Q: The target is a PqqD family protein from Sphingomonadales.

Target sequence: MTGILNKCPDRFVETEIDDEIVVMDLESGNFFSLKDTALDIWRLVDGTRSPADIAAELANDYDVAESELADDVAAFLDEALTAGLLEAR

Starting antibody Fv: VH: EVQLVQSGAEVKKPGSSVKVSCKASGGTFSNYQISWVRQAPGQGLEWMGVIPSISGYTNYAQKFQGRVTITADESTSTAYMELSSLRSEDTAVYYCARPVLDENGRISTYWGQGTLVTVSS VL: NFMLTQPHSVSESPGKTVTISCTRSSGIYGGSHVQWYQQRPGSAPTTVIYEDSKRPSGVPDRFSGSIDSSSNSASLTISGLKTEDEADYYCQSYRILEQFWVFGGGTKLTVL

In silico complex, binder last:
Amino acid sequence: MTGILNKCPDRFVETEIDDEIVVMDLESGNFFSLKDTALDIWRLVDGTRSPADIAAELANDYDVAESELADDVAAFLDEALTAGLLEAR
Amino acid sequence: EVQLVQSGAEVKKPGSSVKVSCKASGGTFSNYQISWVRQAPGQGLEWMGVIPSISGYTNYAQKFQGRVTITADESTSTAYMELSSLRSEDTAVYYCARPVLDENGRISTYWGQGTLVTVSS
Amino acid sequence: NFMLTQPHSVSESPGKTVTISCTRSSGIYGGSHVQWYQQRPGSAPTTVIYEDSKRPSGVPDRFSGSIDSSSNSASLTISGLKTEDEADYYCQSYRILEQFWVFGGGTKLTVL
Repeated sequence: MTGILNKCPDRFVETEIDDEIVVMDLESGNFFSLKDTALDIWRLVDGTRSPADIAAELANDYDVAESELADDVAAFLDEALTAGLLEAR
Repeated sequence: EVQLVQSGAEVKKPGSSVKVSCKASGGTFSNYQISWVRQAPGQGLEWMGVIPSISGYTNYAQKFQGRVTITADESTSTAYMELSSLRSEDTAVYYCARPVLDENGRISTYWGQGTLVTVSS
Repeated sequence: NFMLTQPHSVSESPGKTVTISCTRSSGIYGGSHVQWYQQRPGSAPTTVIYEDSKRPSGVPDRFSGSIDSSSNSASLTISGLKTEDEADYYCQSYRILEQFWVFGGGTKLTVL
């Protein structure tokens, strides 16, 4: 996936609990907790970044090679796109 | 408060199908996420699949893809797991399990009592 | 996909402390919670730890859970062991979202 990603705010609600976010999908009733890397990925989806941009920024923030993160970042974003919580431009 | 009650034990012949029910009560009404997990005699827990809600998209473990169907009936708060083309190695206790979002935003899992399915010729 | 590896068995004396490990094979950067289930013979599993370290109501505080991200592992610690703690213990996690579960192989705890 190479497009710029946006959240679809009409599709979910989120609540911050401690250092995590609980997301509820308003269409399916699915819910999940986001913490650590998953939360960092989620917070970087703001309408300005592609999946590659997100992986690069996290690699820099964590001081690790992009190749160590890229597959996990792509997997998370693909799942969120498939669920309809995100969209690509 | 959260309870999961499953249908009774079944004895099946190879090649047939079984459909196990799981009636849920308690918890948040639209959050009927139900996972199905089985345990063969003397073995560990094995995840089979999930239905996240009546309108949600089911996910199945690759091992069971094509043989398992998980469905739900919102009006009765009941989920179903149907396993087809049964073999003797499908003899197991089948559990439903429900992750539930509580009032504090925490997600905890409740288990049904289990349903023994015996597949023998 | 990933695997969760647990020791096959552990044993310890009443009153002592035991720790059961659960090591994830790959995919650590996803931020997945770990649950721990207790299963006594002939019974369904019950949750003793959820969300890495939290106890459901009714679970004694001698049960504790922890995560070590650097070794990609989780631990269940049971202090003040009682004979009633003798059971199988399973760790469970998921891929990045809570829709695809993975169980550890299970650990038989013997209290001698």

A: All the structures and binding changes discussed here are computed predictions, not measurements.

Q: With each chain numbered sequentially, H: and L: marking the heavy and light chains, and target residues unprefixed, the first step is L:L97F. In CDR-L3, L:Leu97 rests against Phe32, Phe76 and Glu79. What does phenylalanine do there?

A: Predicted binding stays about the same, so the starting design remains the reference, the best so far. The ring reaches Ala80 and Leu85 as well, but a backbone hydrogen bond to Glu79 is lost, and the changes may offset each other.

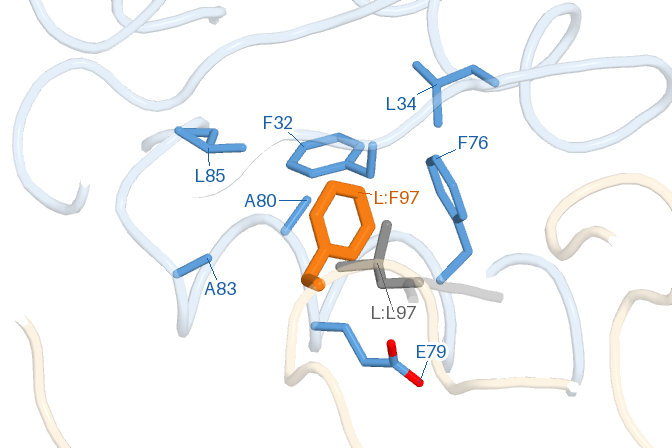
L:L97F near Phe32, Phe76 and Glu79, with the old side chain in gray, the new one in orange and target residues in blue. Throughout, dashed lines are the polar contacts of just the one model drawn; the discussion ignores those that don't recur across predictions.

Q: What about the pair H:P99R/L:L97F? It combines the same leucine replacement with a change at H:Pro99 in CDR-H3, which only grazes Phe31.

A: Predicted affinity increases, and both mutations enter the reference. The pose shifts, with H:Arg99 lying against Phe31 and hydrogen bonding to its backbone. L:Phe97 settles among Phe32, Trp42, Phe76, Glu79, Ala80, Ala83 and Leu85, a largely nonpolar patch. Since L:L97F alone makes little difference, the gain probably comes from the arginine or from the two together.

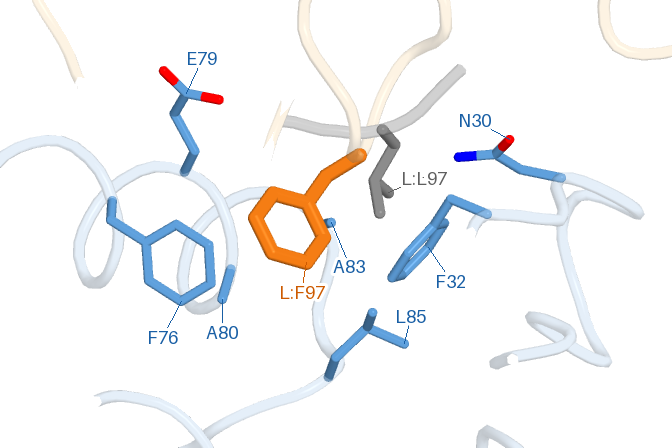
L:L97F among Phe32, Phe76, Ala83 and Leu85, with the old binder laid onto the new pose.

Q: In this pose, L:His33 of CDR-L1 touches the target's Ser33 and hydrogen bonds to it. How does L:H33S fare?

A: It comes out level in the prediction and is not kept. The shorter serine has no lasting contact with the target, which suggests that the histidine's bond is dispensable here.

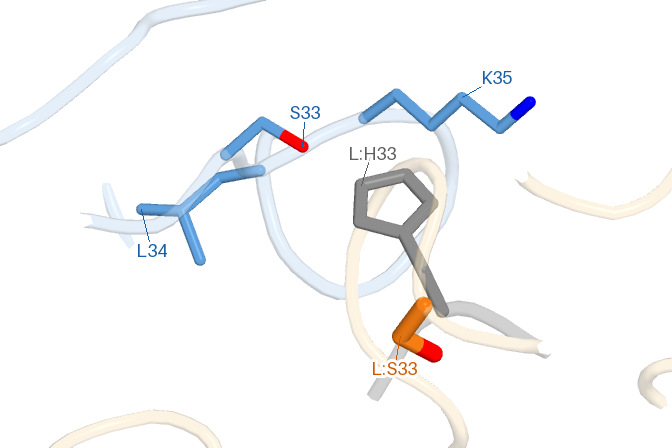
L:H33S beside the target's Ser33, Leu34 and Lys35.

Q: H:Leu101 in CDR-H3 sits against the strand residues Val22 and Phe31. What happens with H:L101F?

A: The variant is a poorer predicted binder, so leucine stays. Phenylalanine meets the same residues, but H:Arg99 no longer leans on Phe31, nor H:Ser55 on Ser28. The ring may disturb the fit of other heavy-chain residues without finding a new partner.

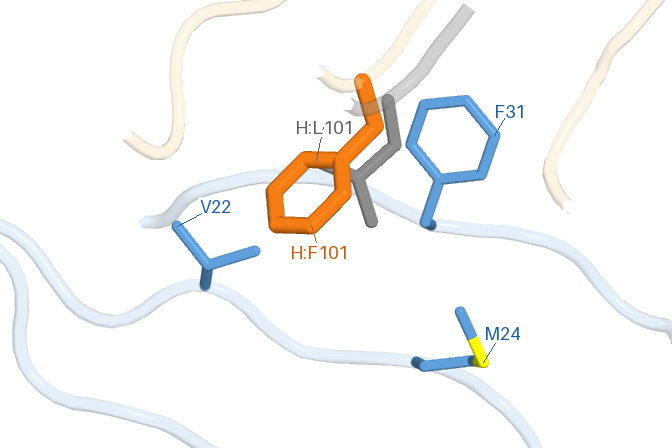
H:L101F with Val22, Met24 and Phe31 of the target.

Q: And H:L101W, putting tryptophan against that same Val22 and Phe31 surface?

A: Predicted affinity is essentially unchanged, and the reference stands. Tryptophan keeps those contacts and extends to Met24. As it is larger than phenylalanine, bulk alone cannot explain the previous result; the shape and placement of the ring may matter more.

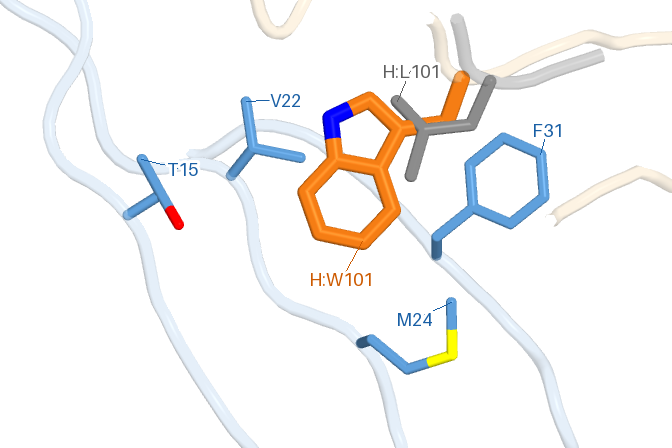
H:L101W near Thr15, Val22, Met24 and Phe31.

Q: H:Asn31 in CDR-H1 touches Met24. What does H:N31Y do?

A: The modelled interface is about as good as before, so asparagine remains. Tyrosine contacts both Met24 and Phe31, but the added aromatic contact apparently brings no net benefit.

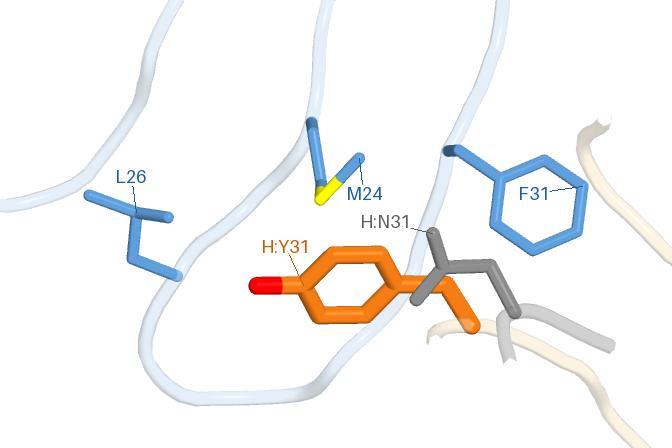
H:N31Y alongside Met24, Leu26 and Phe31.

Q: Returning to L:His33 and its hydrogen bond with the target's Ser33, what about L:H33T?

A: This is a tie in the prediction, leaving the reference as it is. Threonine only brushes Ser33. Together with the serine variant, it suggests that this position tolerates small polar side chains.

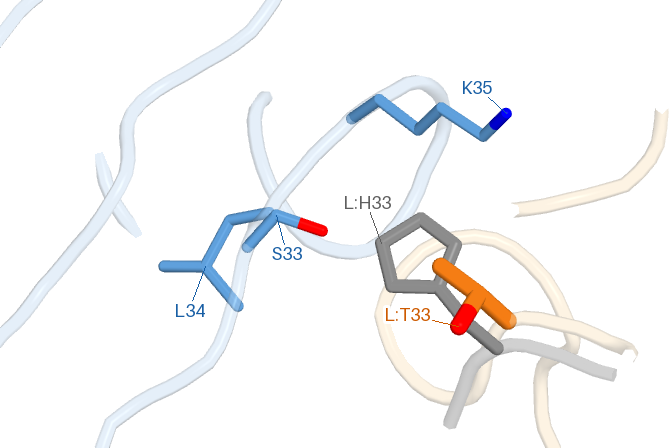
L:H33T next to the target's Ser33, Leu34 and Lys35.

Q: H:Ile107 in CDR-H3 lies against Phe31 and Phe32. How does H:I107Y compare?

A: It is predicted to bind far worse and is dropped. Tyrosine still touches both phenylalanines, while L:Ile96 loses a backbone hydrogen bond to Asn30. A long ring with a polar tip may fit poorly where compact isoleucine sits, though the contacts do not explain so large a decline.

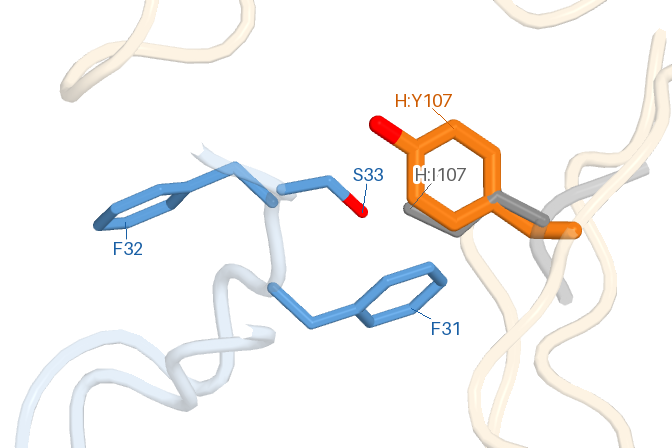
H:I107Y against Phe31, Phe32 and Ser33.

Q: L:Ile96 in CDR-L3 makes that backbone bond to Asn30 and also touches Phe32. What comes of L:I96L?

A: There is no appreciable change in predicted binding, and isoleucine is retained. Leucine preserves both interactions, as seems reasonable for a nonpolar side chain of the same size.

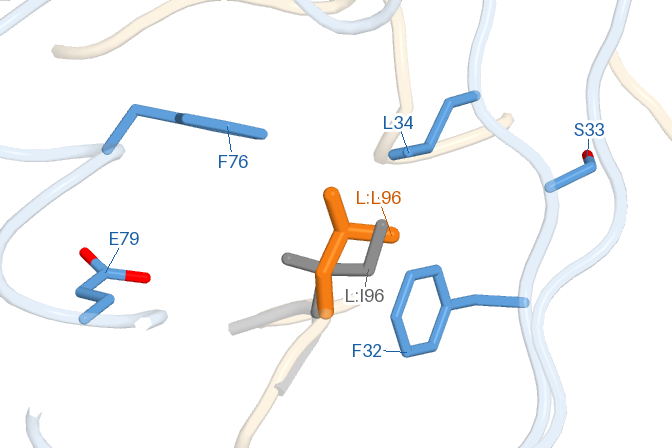
L:I96L near Phe32, Leu34 and Phe76.

Q: In the same loop, L:Glu98 makes only glancing contact with Asn30 and Thr82. What is the effect of L:E98S?

A: The modelled interface improves greatly, making this the new reference. The backbone of L:Ser98 hydrogen bonds to Glu79, and removing a negative charge near that acidic residue plausibly relieves repulsion. Contacts change elsewhere too: H:Arg106 forms a salt bridge with Asp18, and H:Gln33 gains a bond to the Phe31 backbone as H:Arg99 loses its own. The benefit may therefore extend beyond the mutated site.

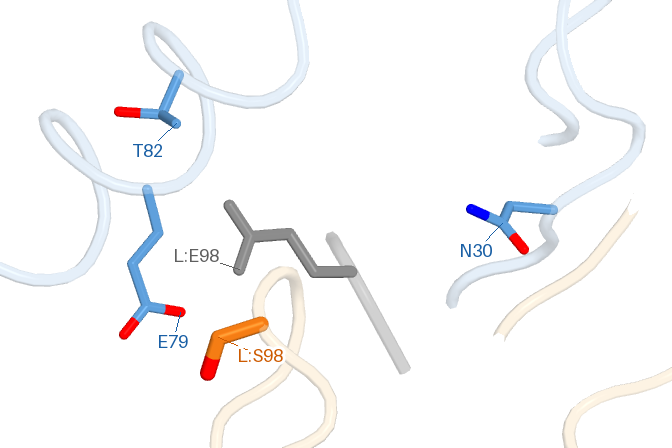
L:E98S with Asn30, Glu79 and Thr82 of the target.

Q: L:Pro56 in CDR-L2 has no persistent contact with the target. Does L:P56A change anything?

A: Predicted affinity hardly moves, and the mutation is not carried forward. Alanine makes no lasting contact either, probably because the position lies too far from the interface.

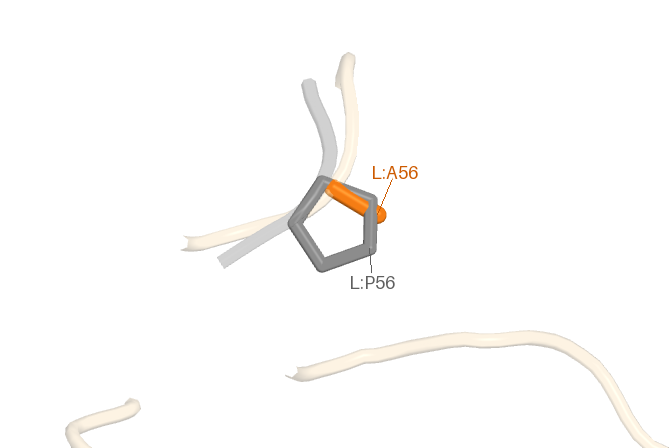
L:P56A, with no target residue close enough to be drawn.

Q: Next is H:S53A/H:G105A. H:Ser53 in CDR-H2 hydrogen bonds to the backbone of Ser28, while H:Gly105 in CDR-H3 just skims Ile17 and Val22. How does the pair do?

A: It comes out neither ahead nor behind in the prediction, so neither mutation is kept. H:Ala53 gives up the hydrogen bond, whereas the methyl group of H:Ala105 can rest on Ile17. A loss and a gain may cancel, or both may be unimportant.

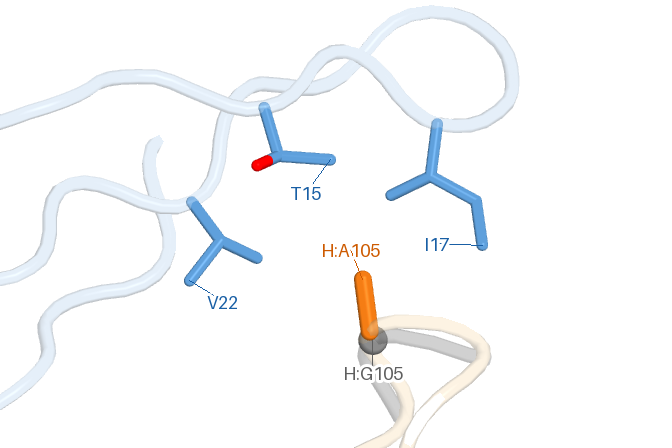
H:G105A near Thr15, Ile17 and Val22.

Q: L:Ile28 in CDR-L1 touches Leu69 on a target helix, and its backbone bonds to Asp72. What about L:I28K?

A: This is a better predicted binder and becomes the reference. Lysine keeps the backbone bond and adds a salt bridge with Glu68. Next door, L:Tyr29 gains contacts with Thr37 and Tyr62 and a hydrogen bond to Glu68. A positive charge likely suits this acidic stretch of helix, and may help seat the tyrosine.

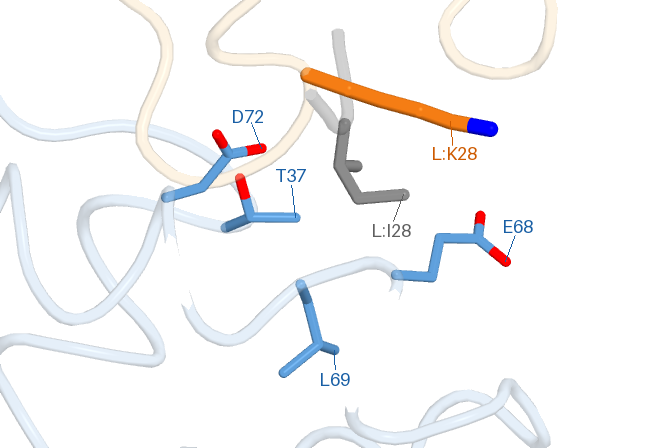
L:I28K beside Glu68, Leu69 and Asp72.

Q: L:Gly30, in the same loop, hydrogen bonds to Thr37 through its backbone. What happens with L:G30W?

A: Predicted affinity decreases, so glycine stays. Tryptophan reaches Thr37, Ile41, Asp72 and Phe76, but the backbone bond goes, along with the L:Lys28 salt bridge and the contacts of L:Tyr29 with Thr37 and Tyr62. Making room for the side chain seems to displace its neighbours.

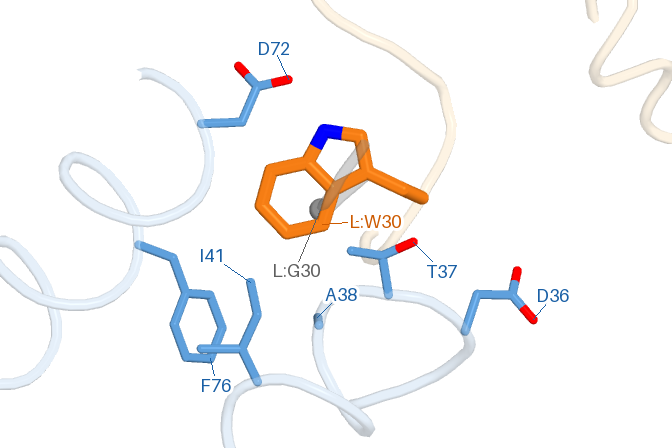
L:G30W near Thr37, Ile41, Asp72 and Phe76, with the old binder laid onto the new pose.

Q: H:Gln33 in CDR-H1 hydrogen bonds to Asn30 and lies against Phe31. How does H:Q33V turn out?

A: It is predicted to bind about equally well, and the reference is unchanged. Valine keeps the Phe31 contact without the hydrogen bond, while L:Gln99 comes to touch Asn30. That bond appears not to be essential.

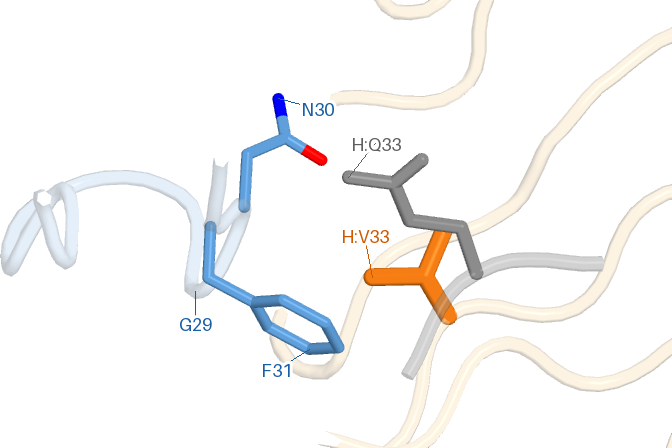
H:Q33V next to Gly29, Asn30 and Phe31.

Q: H:L101F/L:G30V replaces both the leucine on Val22 and Phe31 and the glycine bonded to Thr37. What is the result?

A: The modelled interface deteriorates sharply, and the pair is discarded. H:Phe101 keeps the leucine's partners. L:Val30 touches Asp72 and Phe76 but lacks the Thr37 bond, and L:Tyr29 again parts from Thr37 and Tyr62. Both mutations may contribute: H:L101F alone is unfavorable on an earlier reference, and valine, though not tested alone, echoes the disturbance seen with tryptophan in place of L:Gly30.

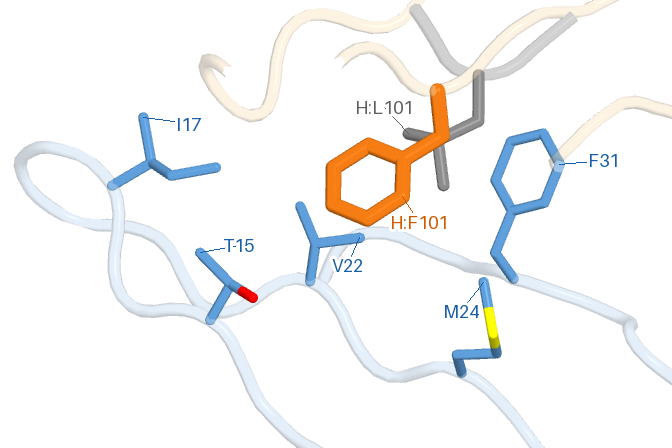
H:L101F near Ile17, Val22, Met24 and Phe31.

Q: What about L:Y29T/L:I96L? L:Tyr29 spans Thr37, Tyr62, Glu68, Leu69 and Asp72, and L:Ile96 now touches Phe32, Leu34 and Phe76.

A: The pair comes out behind in the prediction and is not adopted. L:Thr29 contacts Thr37, Ile41 and Asp72 but no longer reaches Tyr62, Glu68 or Leu69. The L:Lys28 salt bridge and the L:Gly30 backbone bond also disappear, and L:Leu96 misses Leu34. Losing the tyrosine is the likelier cause, since L:I96L alone is neutral, although on an earlier reference with different contacts.

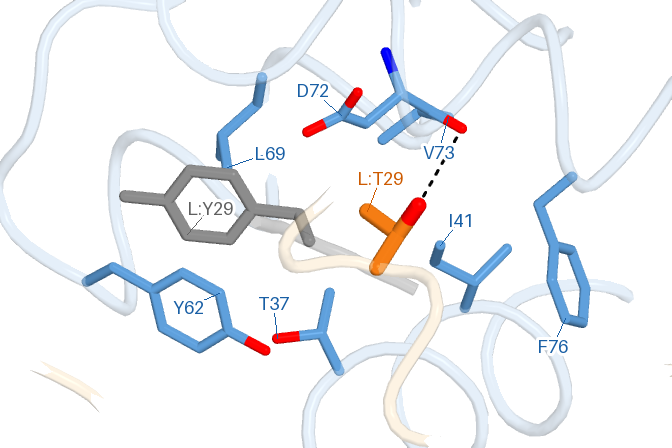
L:Y29T among Thr37, Ile41, Tyr62, Leu69 and Asp72.

Q: Which design is best overall?

A: It is the one carrying H:P99R/L:I28K/L:L97F/L:E98S, which is predicted to bind far better than the start, with a confidently modelled interface.

Its sequence: VH: EVQLVQSGAEVKKPGSSVKVSCKASGGTFSNYQISWVRQAPGQGLEWMGVIPSISGYTNYAQKFQGRVTITADESTSTAYMELSSLRSEDTAVYYCARRVLDENGRISTYWGQGTLVTVSS VL: NFMLTQPHSVSESPGKTVTISCTRSSGKYGGSHVQWYQQRPGSAPTTVIYEDSKRPSGVPDRFSGSIDSSSNSASLTISGLKTEDEADYYCQSYRIFSQFWVFGGGTKLTVL

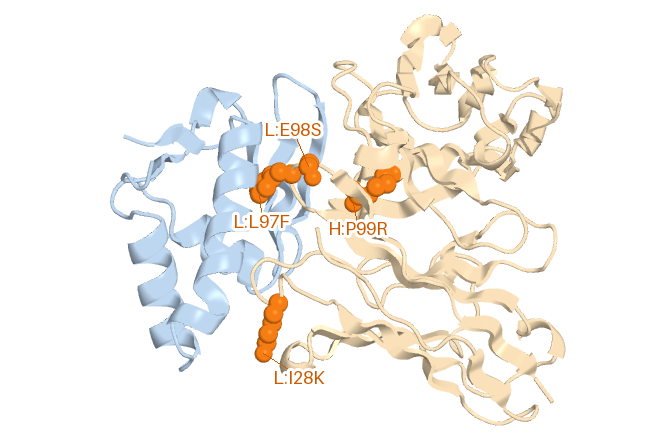
The whole final complex, with the target in pale blue, the binder in pale orange and the side chains that differ from the start as orange spheres.

Q: What does this target want from a binder?

A: Along the acidic helix, the predictions favor complementary charge, with L:Lys28 facing Glu68, L:Arg95 paired with Glu79, and neutral L:Ser98 in place of glutamate. They also favor aromatic L:Tyr29 beside tiny L:Gly30, whose backbone bonds to Thr37. Nonpolar L:Ile96 and L:Phe97 cover the patch around Phe32 and Phe76, though the phenylalanine comes out ahead only together with H:Arg99.

On the target's strands, the modelled interface uses aliphatic H:Leu101 and H:Ile107 against Phe31, while salt bridges join H:Arg106 and L:Asp52 to the loop residues Asp18 and Lys35. H:Asn31, H:Gln33 and L:His33 tolerate the replacements tried.

The predictions argue against tyrosine in place of H:Ile107, phenylalanine in place of H:Leu101 (although tryptophan is tolerated), added bulk at L:Gly30 and, probably, a small residue in place of L:Tyr29. They favor side chains that match the local charge and shape while leaving their neighbours well seated.